The target was serine acetyltransferase from Mailhella, possibly a single domain of it.

Target sequence: MPDRYLPPILPCSTCGSHEQKLESCLPAGRRHALWRVVCPCGCALTQWAVSEGAAIRLWNRFLGENPEQ

Starting minibinder sequence: SRRMRRLRRKLKRIARKYANKIEKYLKQGDEKKAAKAAMDALNEATDAYKKDAAHSEEMQLMADDLISGIDFYLTRGQLRRLARFLRRWVAQ

Predicted complex (target, then binder):
Amino acid sequence: MPDRYLPPILPCSTCGSHEQKLESCLPAGRRHALWRVVCPCGCALTQWAVSEGAAIRLWNRFLGENPEQ
Amino acid sequence: SRRMRRLRRKLKRIARKYANKIEKYLKQGDEKKAAKAAMDALNEATDAYKKDAAHSEEMQLMADDLISGIDFYLTRGQLRRLARFLRRWVAQ
């Protein structure tokens, strides 16, 4: 099987941690999990995403440290 | 690309199929069957994403747009708006 693409998870903009993890949950009636990125410091969006990639893109957009500095 | 066009056609078929079913069940006043059709749409579109889109960011973004829209309206019980969303998605 080809490797799936996932963007890099940016460090936490609040605490600087690089130890982010993908968290999943499976809502009732669903065959497929929802995803979000969580940081050891407790930062996470309340919004869950439909895929790992979408979760990482949301994290990078709103809670990830901007590398363009 | 050939993969991108194939995935787009597949997702359009899924979106069209379930727009038809949801509209039919809502016309019949069968909200329970309409909600089940919406859940089936979500599961089938996500199956397609996992099979065909997982290795390409461009394909992920296209599929995520459809799946996130279904998730949004289904979670809020807005089945008429979901059907309109599916029709708009097919039309683009």
């Amino acid at each position: 099987m080809p490797d799936r693409y996932l963007p890099p998870i940016l460090p936490c903009s609040t605490c600087g941690s690089h130890e982010q993890k993908l968290e999943s949950c499976l809502p009732a009636g669903r065959r497929h999990a929802l995803w979000r990125v969580v940081c050891p410091c407790g930062c996470a969006l309340t919004q869950w995403a439909v895929s790992e990639g979408a979760a990482i893109r949301l994290w990078n957009r709103f809670l990830g440290e901007n590398p363009e500095q | 690309s050939r993969r991108m066009r194939r995935l787009r056609r597949k997702l359009k078929r899924i979106a069209r199929k379930y727009a038809n079913k949801i509209e039919k069940y809502l016309k019949q006043g069968d909200e329970k069957k309409a909600a089940k059709a919406a859940m089936d749409a979500l599961n089938e579109a996500t199956d397609a994403y996992k099979k065909d889109a997982a290795h390409s960011e461009e394909m992920q973004l296209m599929a995520d747009d459809l799946i996130s829209g279904i998730d949004f309206y289904l979670t809020r019980g807005q089945l008429r708006r979901l059907a309109r969303f599916l029709r708009r998605w097919v039309a683009q």

All structures and outcomes described here were computed, and none was measured in an experiment.

## Variant 1: Glu57Asp

Glu57Asp, in binder helix 3, ranked far lower than the starting design, which remained the reference. Glu57 had rested against target Tyr5 and formed a salt bridge with target Arg57. Aspartate kept the charge on a side chain one carbon shorter, but the variant could not be placed reliably on the target, so no particular contact could be blamed.

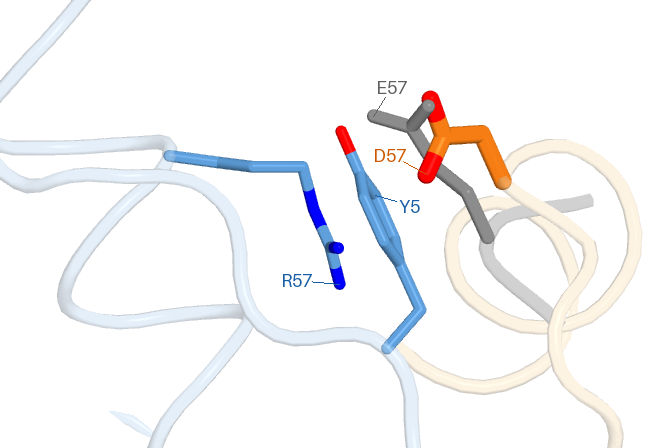
Glu57Asp with target Tyr5 and Arg57, showing the old side chain in gray, the new one in orange and target residues in blue. Only one of the repeated predictions is pictured each time, with dashes for its possible hydrogen bonds; a bond that most other predictions lack is treated as absent in the text.

## Variant 2: Ile67Leu

Ile67Leu, also in helix 3, was predicted to be beneficial and became the reference. Both isomers packed against target Val50. Elsewhere, binder Asn43 gained a hydrogen bond to the backbone of target Gly29 and packing against target Arg30, while binder Lys50 came near the similarly charged target Arg4. Leucine suits helices better than β-branched isoleucine and may have let the binder settle differently.

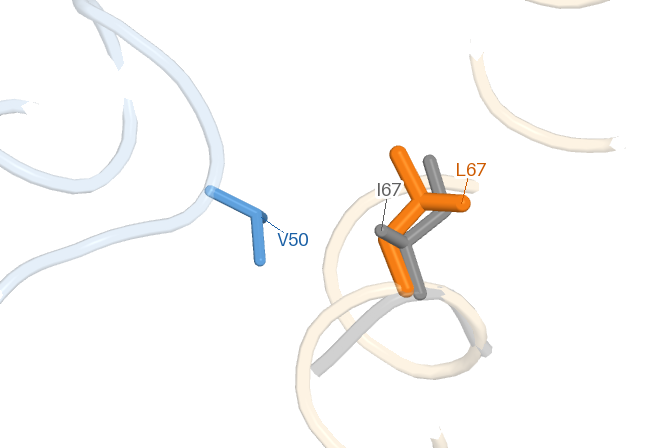
Ile67Leu beside target Val50.

## Variant 3: Leu61Ser

The helix 3 substitution Leu61Ser was predicted to be very harmful and was dropped. Leucine had lain against target Arg57, which serine hardly reached. An arginine offers a hydrocarbon stem as well as a charge, and a small polar residue probably left that surface uncovered.

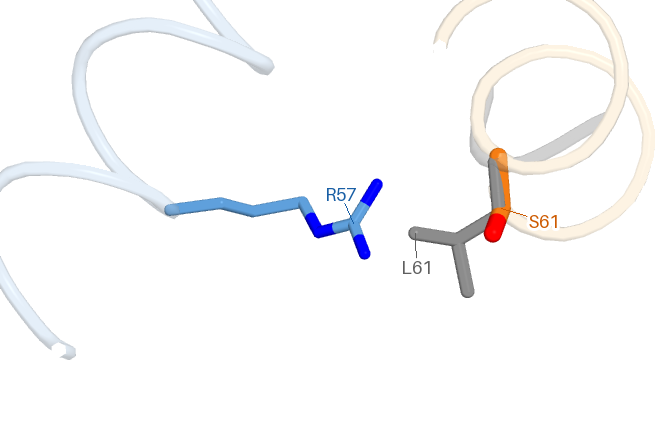
Leu61Ser beside target Arg57.

## Variant 4: Asp64Trp

Asp64Trp ranked far lower than the reference, in which this helix 3 aspartate only grazed target Val50, Ala54 and Arg57. With tryptophan, no dependable model of the complex emerged. The large indole may have been too bulky for the space between helix and target.

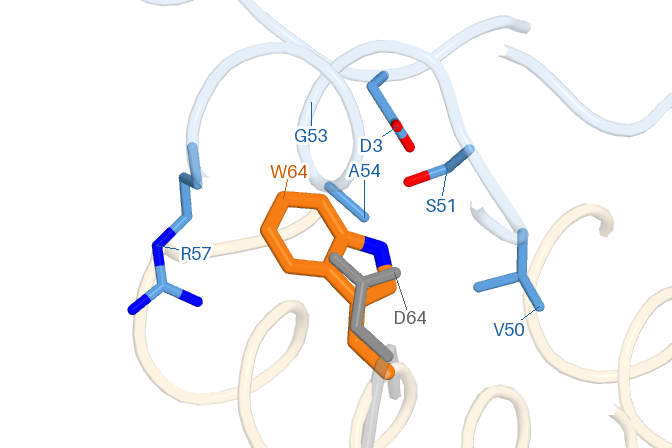
Asp64Trp among target Asp3, Val50, Ser51, Gly53, Ala54 and Arg57.

## Variant 5: Leu74Ile

Further along helix 3, Leu74Ile was predicted to be deleterious. Either side chain made only marginal contact with target Arg30. Binder Asn43 lost its packing on that arginine, while binder Lys50 moved away from target Arg4 and hydrogen-bonded to target His32. These mixed changes gave no clear explanation, and leucine was retained.

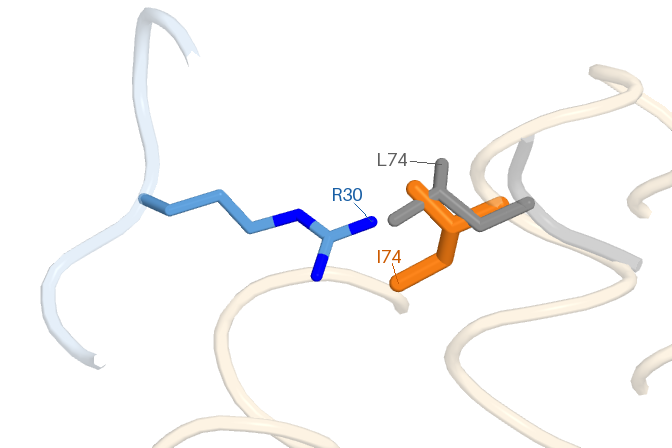
Leu74Ile beside target Arg30.

## Variant 6: Ser68Leu

Ser68Leu, in helix 3, ranked lower than the reference. Serine had brushed target Val50, whereas leucine packed against target Ala49. Binder Tyr49 and Glu57 gained hydrogen bonds to target Ser51 and Tyr5, respectively, and binder Lys50 left the vicinity of target Arg4. These changes looked favorable and did not account for the outcome: added contacts were no guarantee of a higher rank.

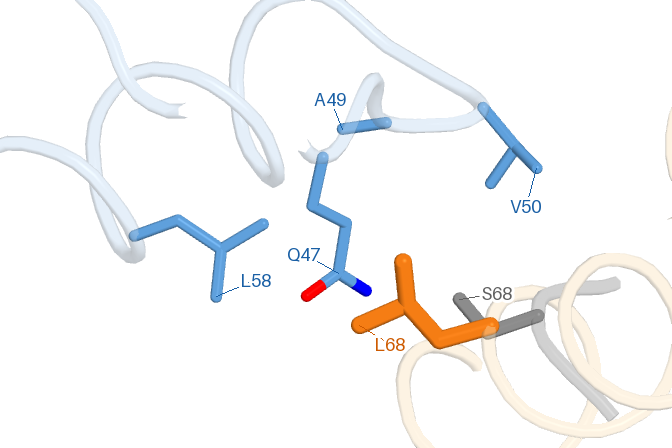
Ser68Leu with target Gln47, Ala49, Val50 and Leu58.

## Variant 7: Glu57Asp with Leu67 present

Glu57Asp, now made in the Leu67 reference, was predicted to be harmful, though less severely than before. Here glutamate only packed on target Tyr5. Aspartate preserved that contact and added a salt bridge to target Arg57, and binder Asn43 gained a backbone hydrogen bond to target Arg31. The shorter acid could therefore reach both partners, leaving the preference for glutamate unexplained.

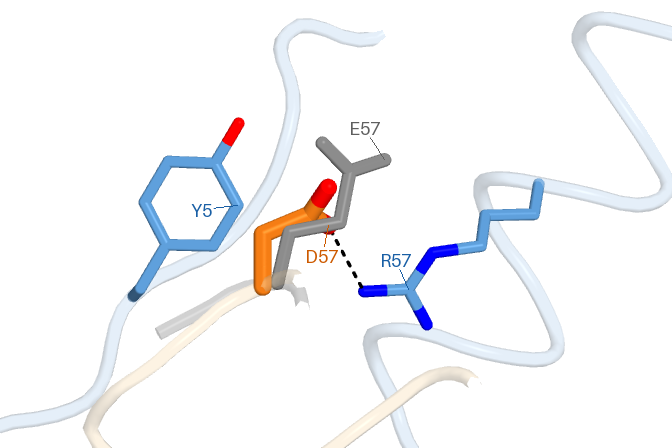
Glu57Asp with target Tyr5 and Arg57.

## Variant 8: Asp47Leu

In helix 2, Asp47Leu ranked lower and was discarded. Aspartate had formed a salt bridge with target Arg31 and a hydrogen bond with target His32, while leucine found no lasting partner. Binder Asn43 also lost its contacts with target Gly29, Arg30 and the Arg31 backbone. New contacts from binder Asn43 and Lys50 to target His32 apparently could not replace an acid facing this basic loop.

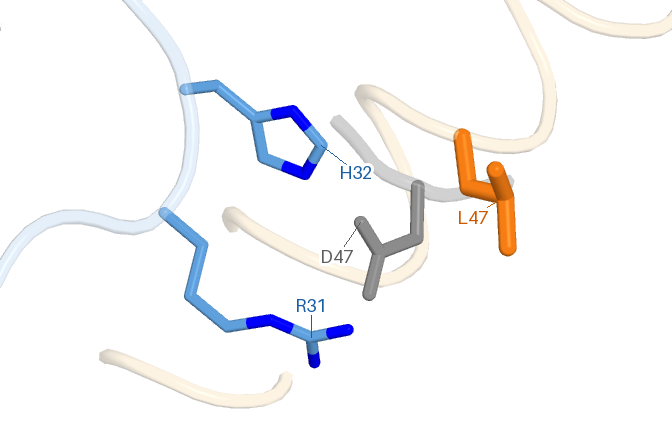
Asp47Leu with target Arg31 and His32.

## Variant 9: Ala53Arg

Ala53Arg, at the end of helix 2, was predicted to be neutral and was not carried forward. Alanine had no consistent contact with the target, and arginine merely skimmed target Asp3 and Arg4. The position seemed peripheral enough to accept a long, charged side chain with little consequence.

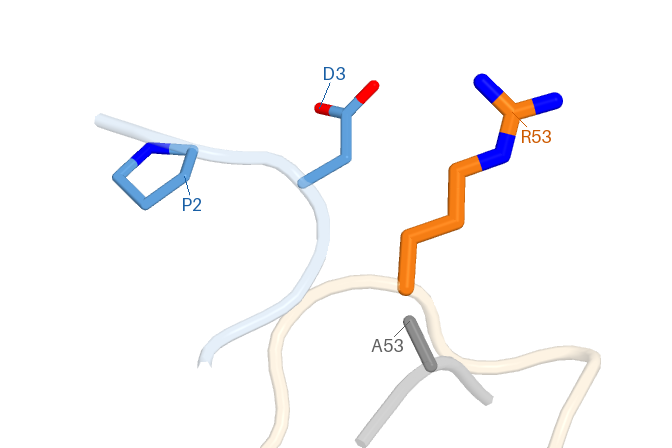
Ala53Arg near target Pro2 and Asp3.

## Variant 10: Ser68Gly

Ser68Gly was predicted to be deleterious, so serine stayed. Both residues made only glancing contact with target Val50, and the interface offered no explanation. Glycine's flexibility may have weakened helix 3, although the lower rank of leucine here would need a different cause.

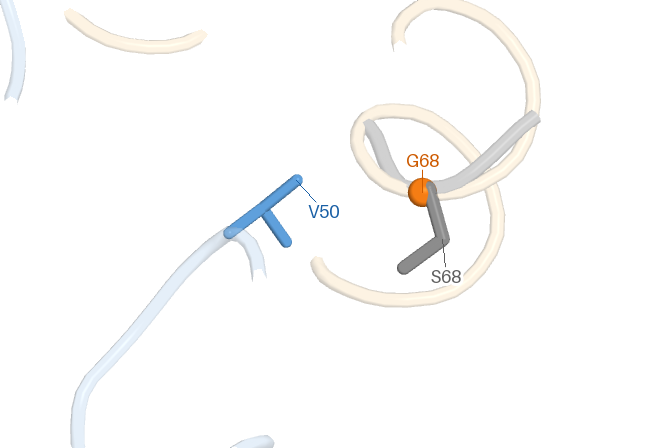
Ser68Gly beside target Val50.

## Variant 11: Leu74Arg

With Leu74Arg, the design ranked far lower than the reference. Where leucine had lightly touched target Arg30, the substitution put one positive charge beside another. Binder Leu42 lost its packing on target Arg30, as did binder Asp71 on target Val50, although binder Asp64 gained packing on target Ala54. Charge repulsion plausibly explained why arginine cost more here than isoleucine had.

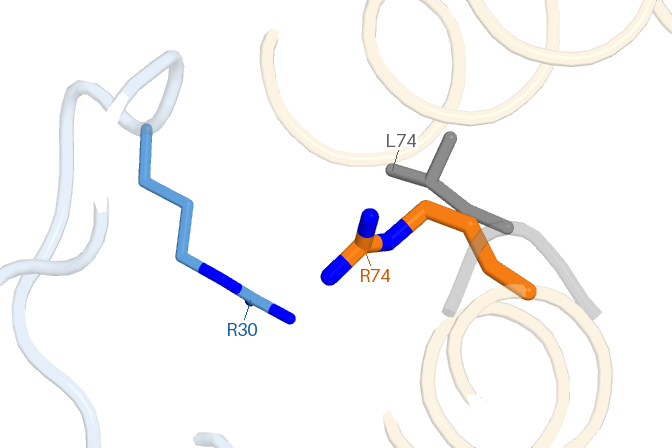
Leu74Arg beside target Arg30.

## Variant 12: Thr46Gly

Thr46Gly, in helix 2, was predicted to be helpful and joined Leu67 in the reference. Threonine had packed against target His32, which glycine scarcely touched. However, binder Asn43 and Asp47 gained backbone hydrogen bonds to that histidine, and binder Lys50 drew away from both it and target Arg4. Removing the side chain may have let the histidine approach the helix backbone, outweighing the usual cost of glycine in a helix.

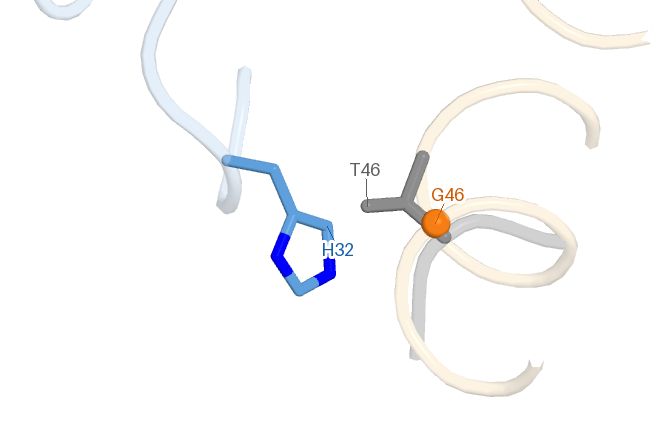
Thr46Gly beside target His32.

## Variant 13: Tyr49Glu

The helix 2 substitution Tyr49Glu ranked higher and was added to the reference. Tyrosine had leaned on target Ser51, whereas glutamate formed a salt bridge with target Arg4. Binder Lys50 came near that arginine again but also paired with target Glu52, and binder His55 gained packing on target Asp3. The new acid probably helped complete a network of opposite charges across the interface.

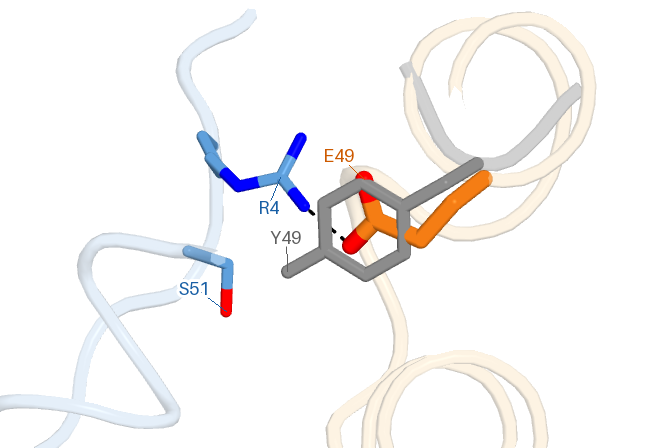
Tyr49Glu with target Arg4 and Ser51.

## Variant 14: Ser68Glu

Ser68Glu ranked about level with the new reference and was not adopted. Glutamate packed against target Val50, which serine had only brushed, without any evident advantage. Together with the leucine and glycine variants, this suggested that a polar side chain suited the position.

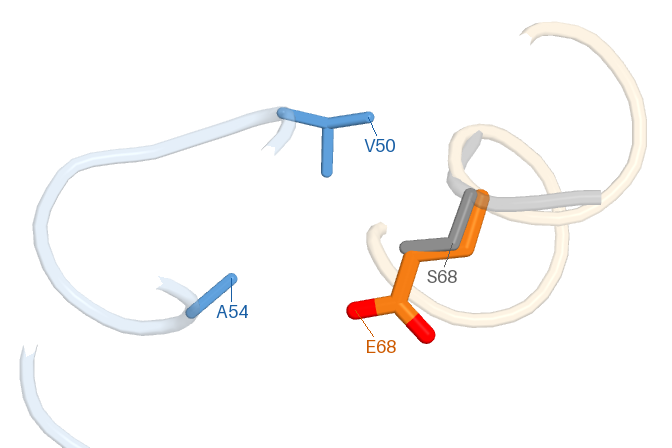
Ser68Glu with target Val50 and Ala54.

## Variant 15: Asn43Tyr

Asn43Tyr, in helix 2, was predicted to be strongly deleterious. Asparagine had hydrogen-bonded to the backbone of target Gly29 and Arg31 while packing against target Arg30 and Arg31. The variant had no trustworthy placement on the target. Most likely, the large aromatic ring could neither fit against this loop nor reproduce the bonds of the compact amide.

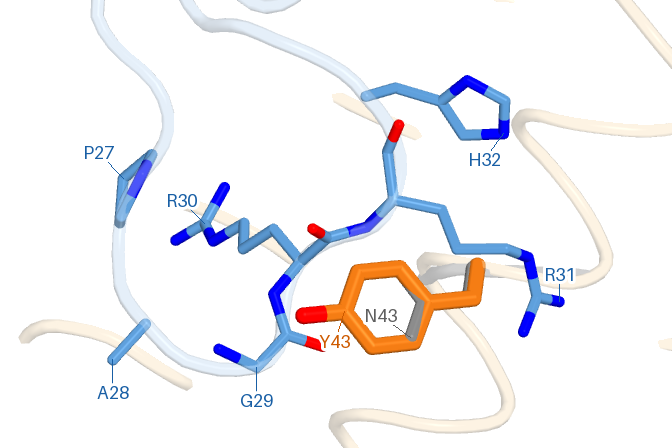
Asn43Tyr laid onto the reference's pose, with target Pro27, Ala28, Gly29, Arg30, Arg31 and His32.

## Variant 16: Asp64His

Asp64His was predicted to be harmless but brought no gain, leaving the reference unchanged. In this reference, aspartate packed on target Val50, hydrogen-bonded to target Ser51 and formed a salt bridge with target Arg57. Histidine kept the Val50 and Ser51 contacts, added packing on the serine and hydrogen-bonded to the arginine. Salt bridges from binder Lys50 to target Glu52 and from binder Glu57 to target Arg57 were lost. Given the tryptophan result, moderate size and hydrogen bonding seemed to matter more here than negative charge.

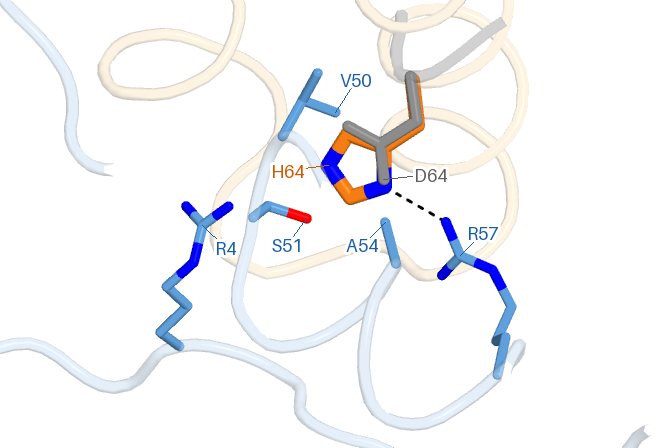
Asp64His with target Arg4, Val50, Ser51, Ala54 and Arg57.

## What the predictions favored

The best design was Thr46Gly+Tyr49Glu+Ile67Leu, which ranked far higher than the start and had a confidently modelled interface.

Final sequence: SRRMRRLRRKLKRIARKYANKIEKYLKQGDEKKAAKAAMDALNEAGDAEKKDAAHSEEMQLMADDLLSGIDFYLTRGQLRRLARFLRRWVAQ

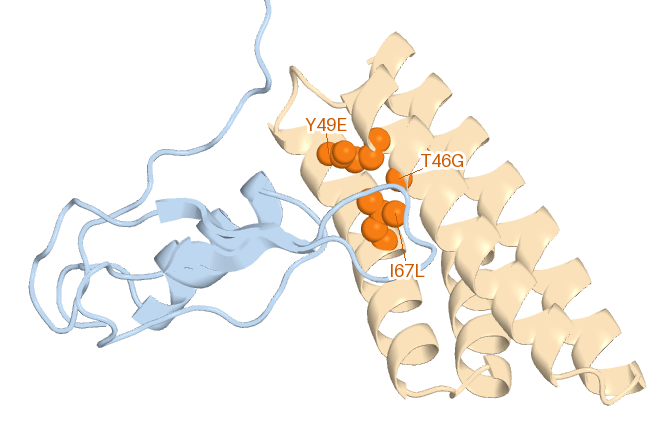
The final complex, with the target in pale blue, the binder in pale orange and Thr46Gly+Tyr49Glu+Ile67Leu marked by orange spheres.

Against the target's basic loop from Gly29 to His32, the predictions favored a compact amide at binder position 43, an acid at 47 and glycine over threonine at 46. Binder Met39, Leu42 and Asp71, which were never varied, surrounded target Arg30 with packing and a salt bridge. Near the target's N-terminus, glutamate was preferred at binder position 49, facing target Arg4, and at 57, contacting target Tyr5 and Arg57. Binder Ala54, His55 and Gln60 hydrogen-bonded to the target backbone in that region. Along helix 3, leucines were favored at 61 and 67, covering target Arg57 and Val50, with a medium-sized hydrogen-bonding residue, aspartate or histidine, at 64.

The predictions argued against tyrosine at binder position 43, tryptophan at 64, a shorter acid at 57, serine at 61, leucine at 47, and leucine or glycine at 68. At 74, leucine was preferred to isoleucine and especially to a positive charge beside target Arg30. Overall, they favored a binder that met the target's arginines with acids and nonpolar packing, and left room for close hydrogen bonding along its loops.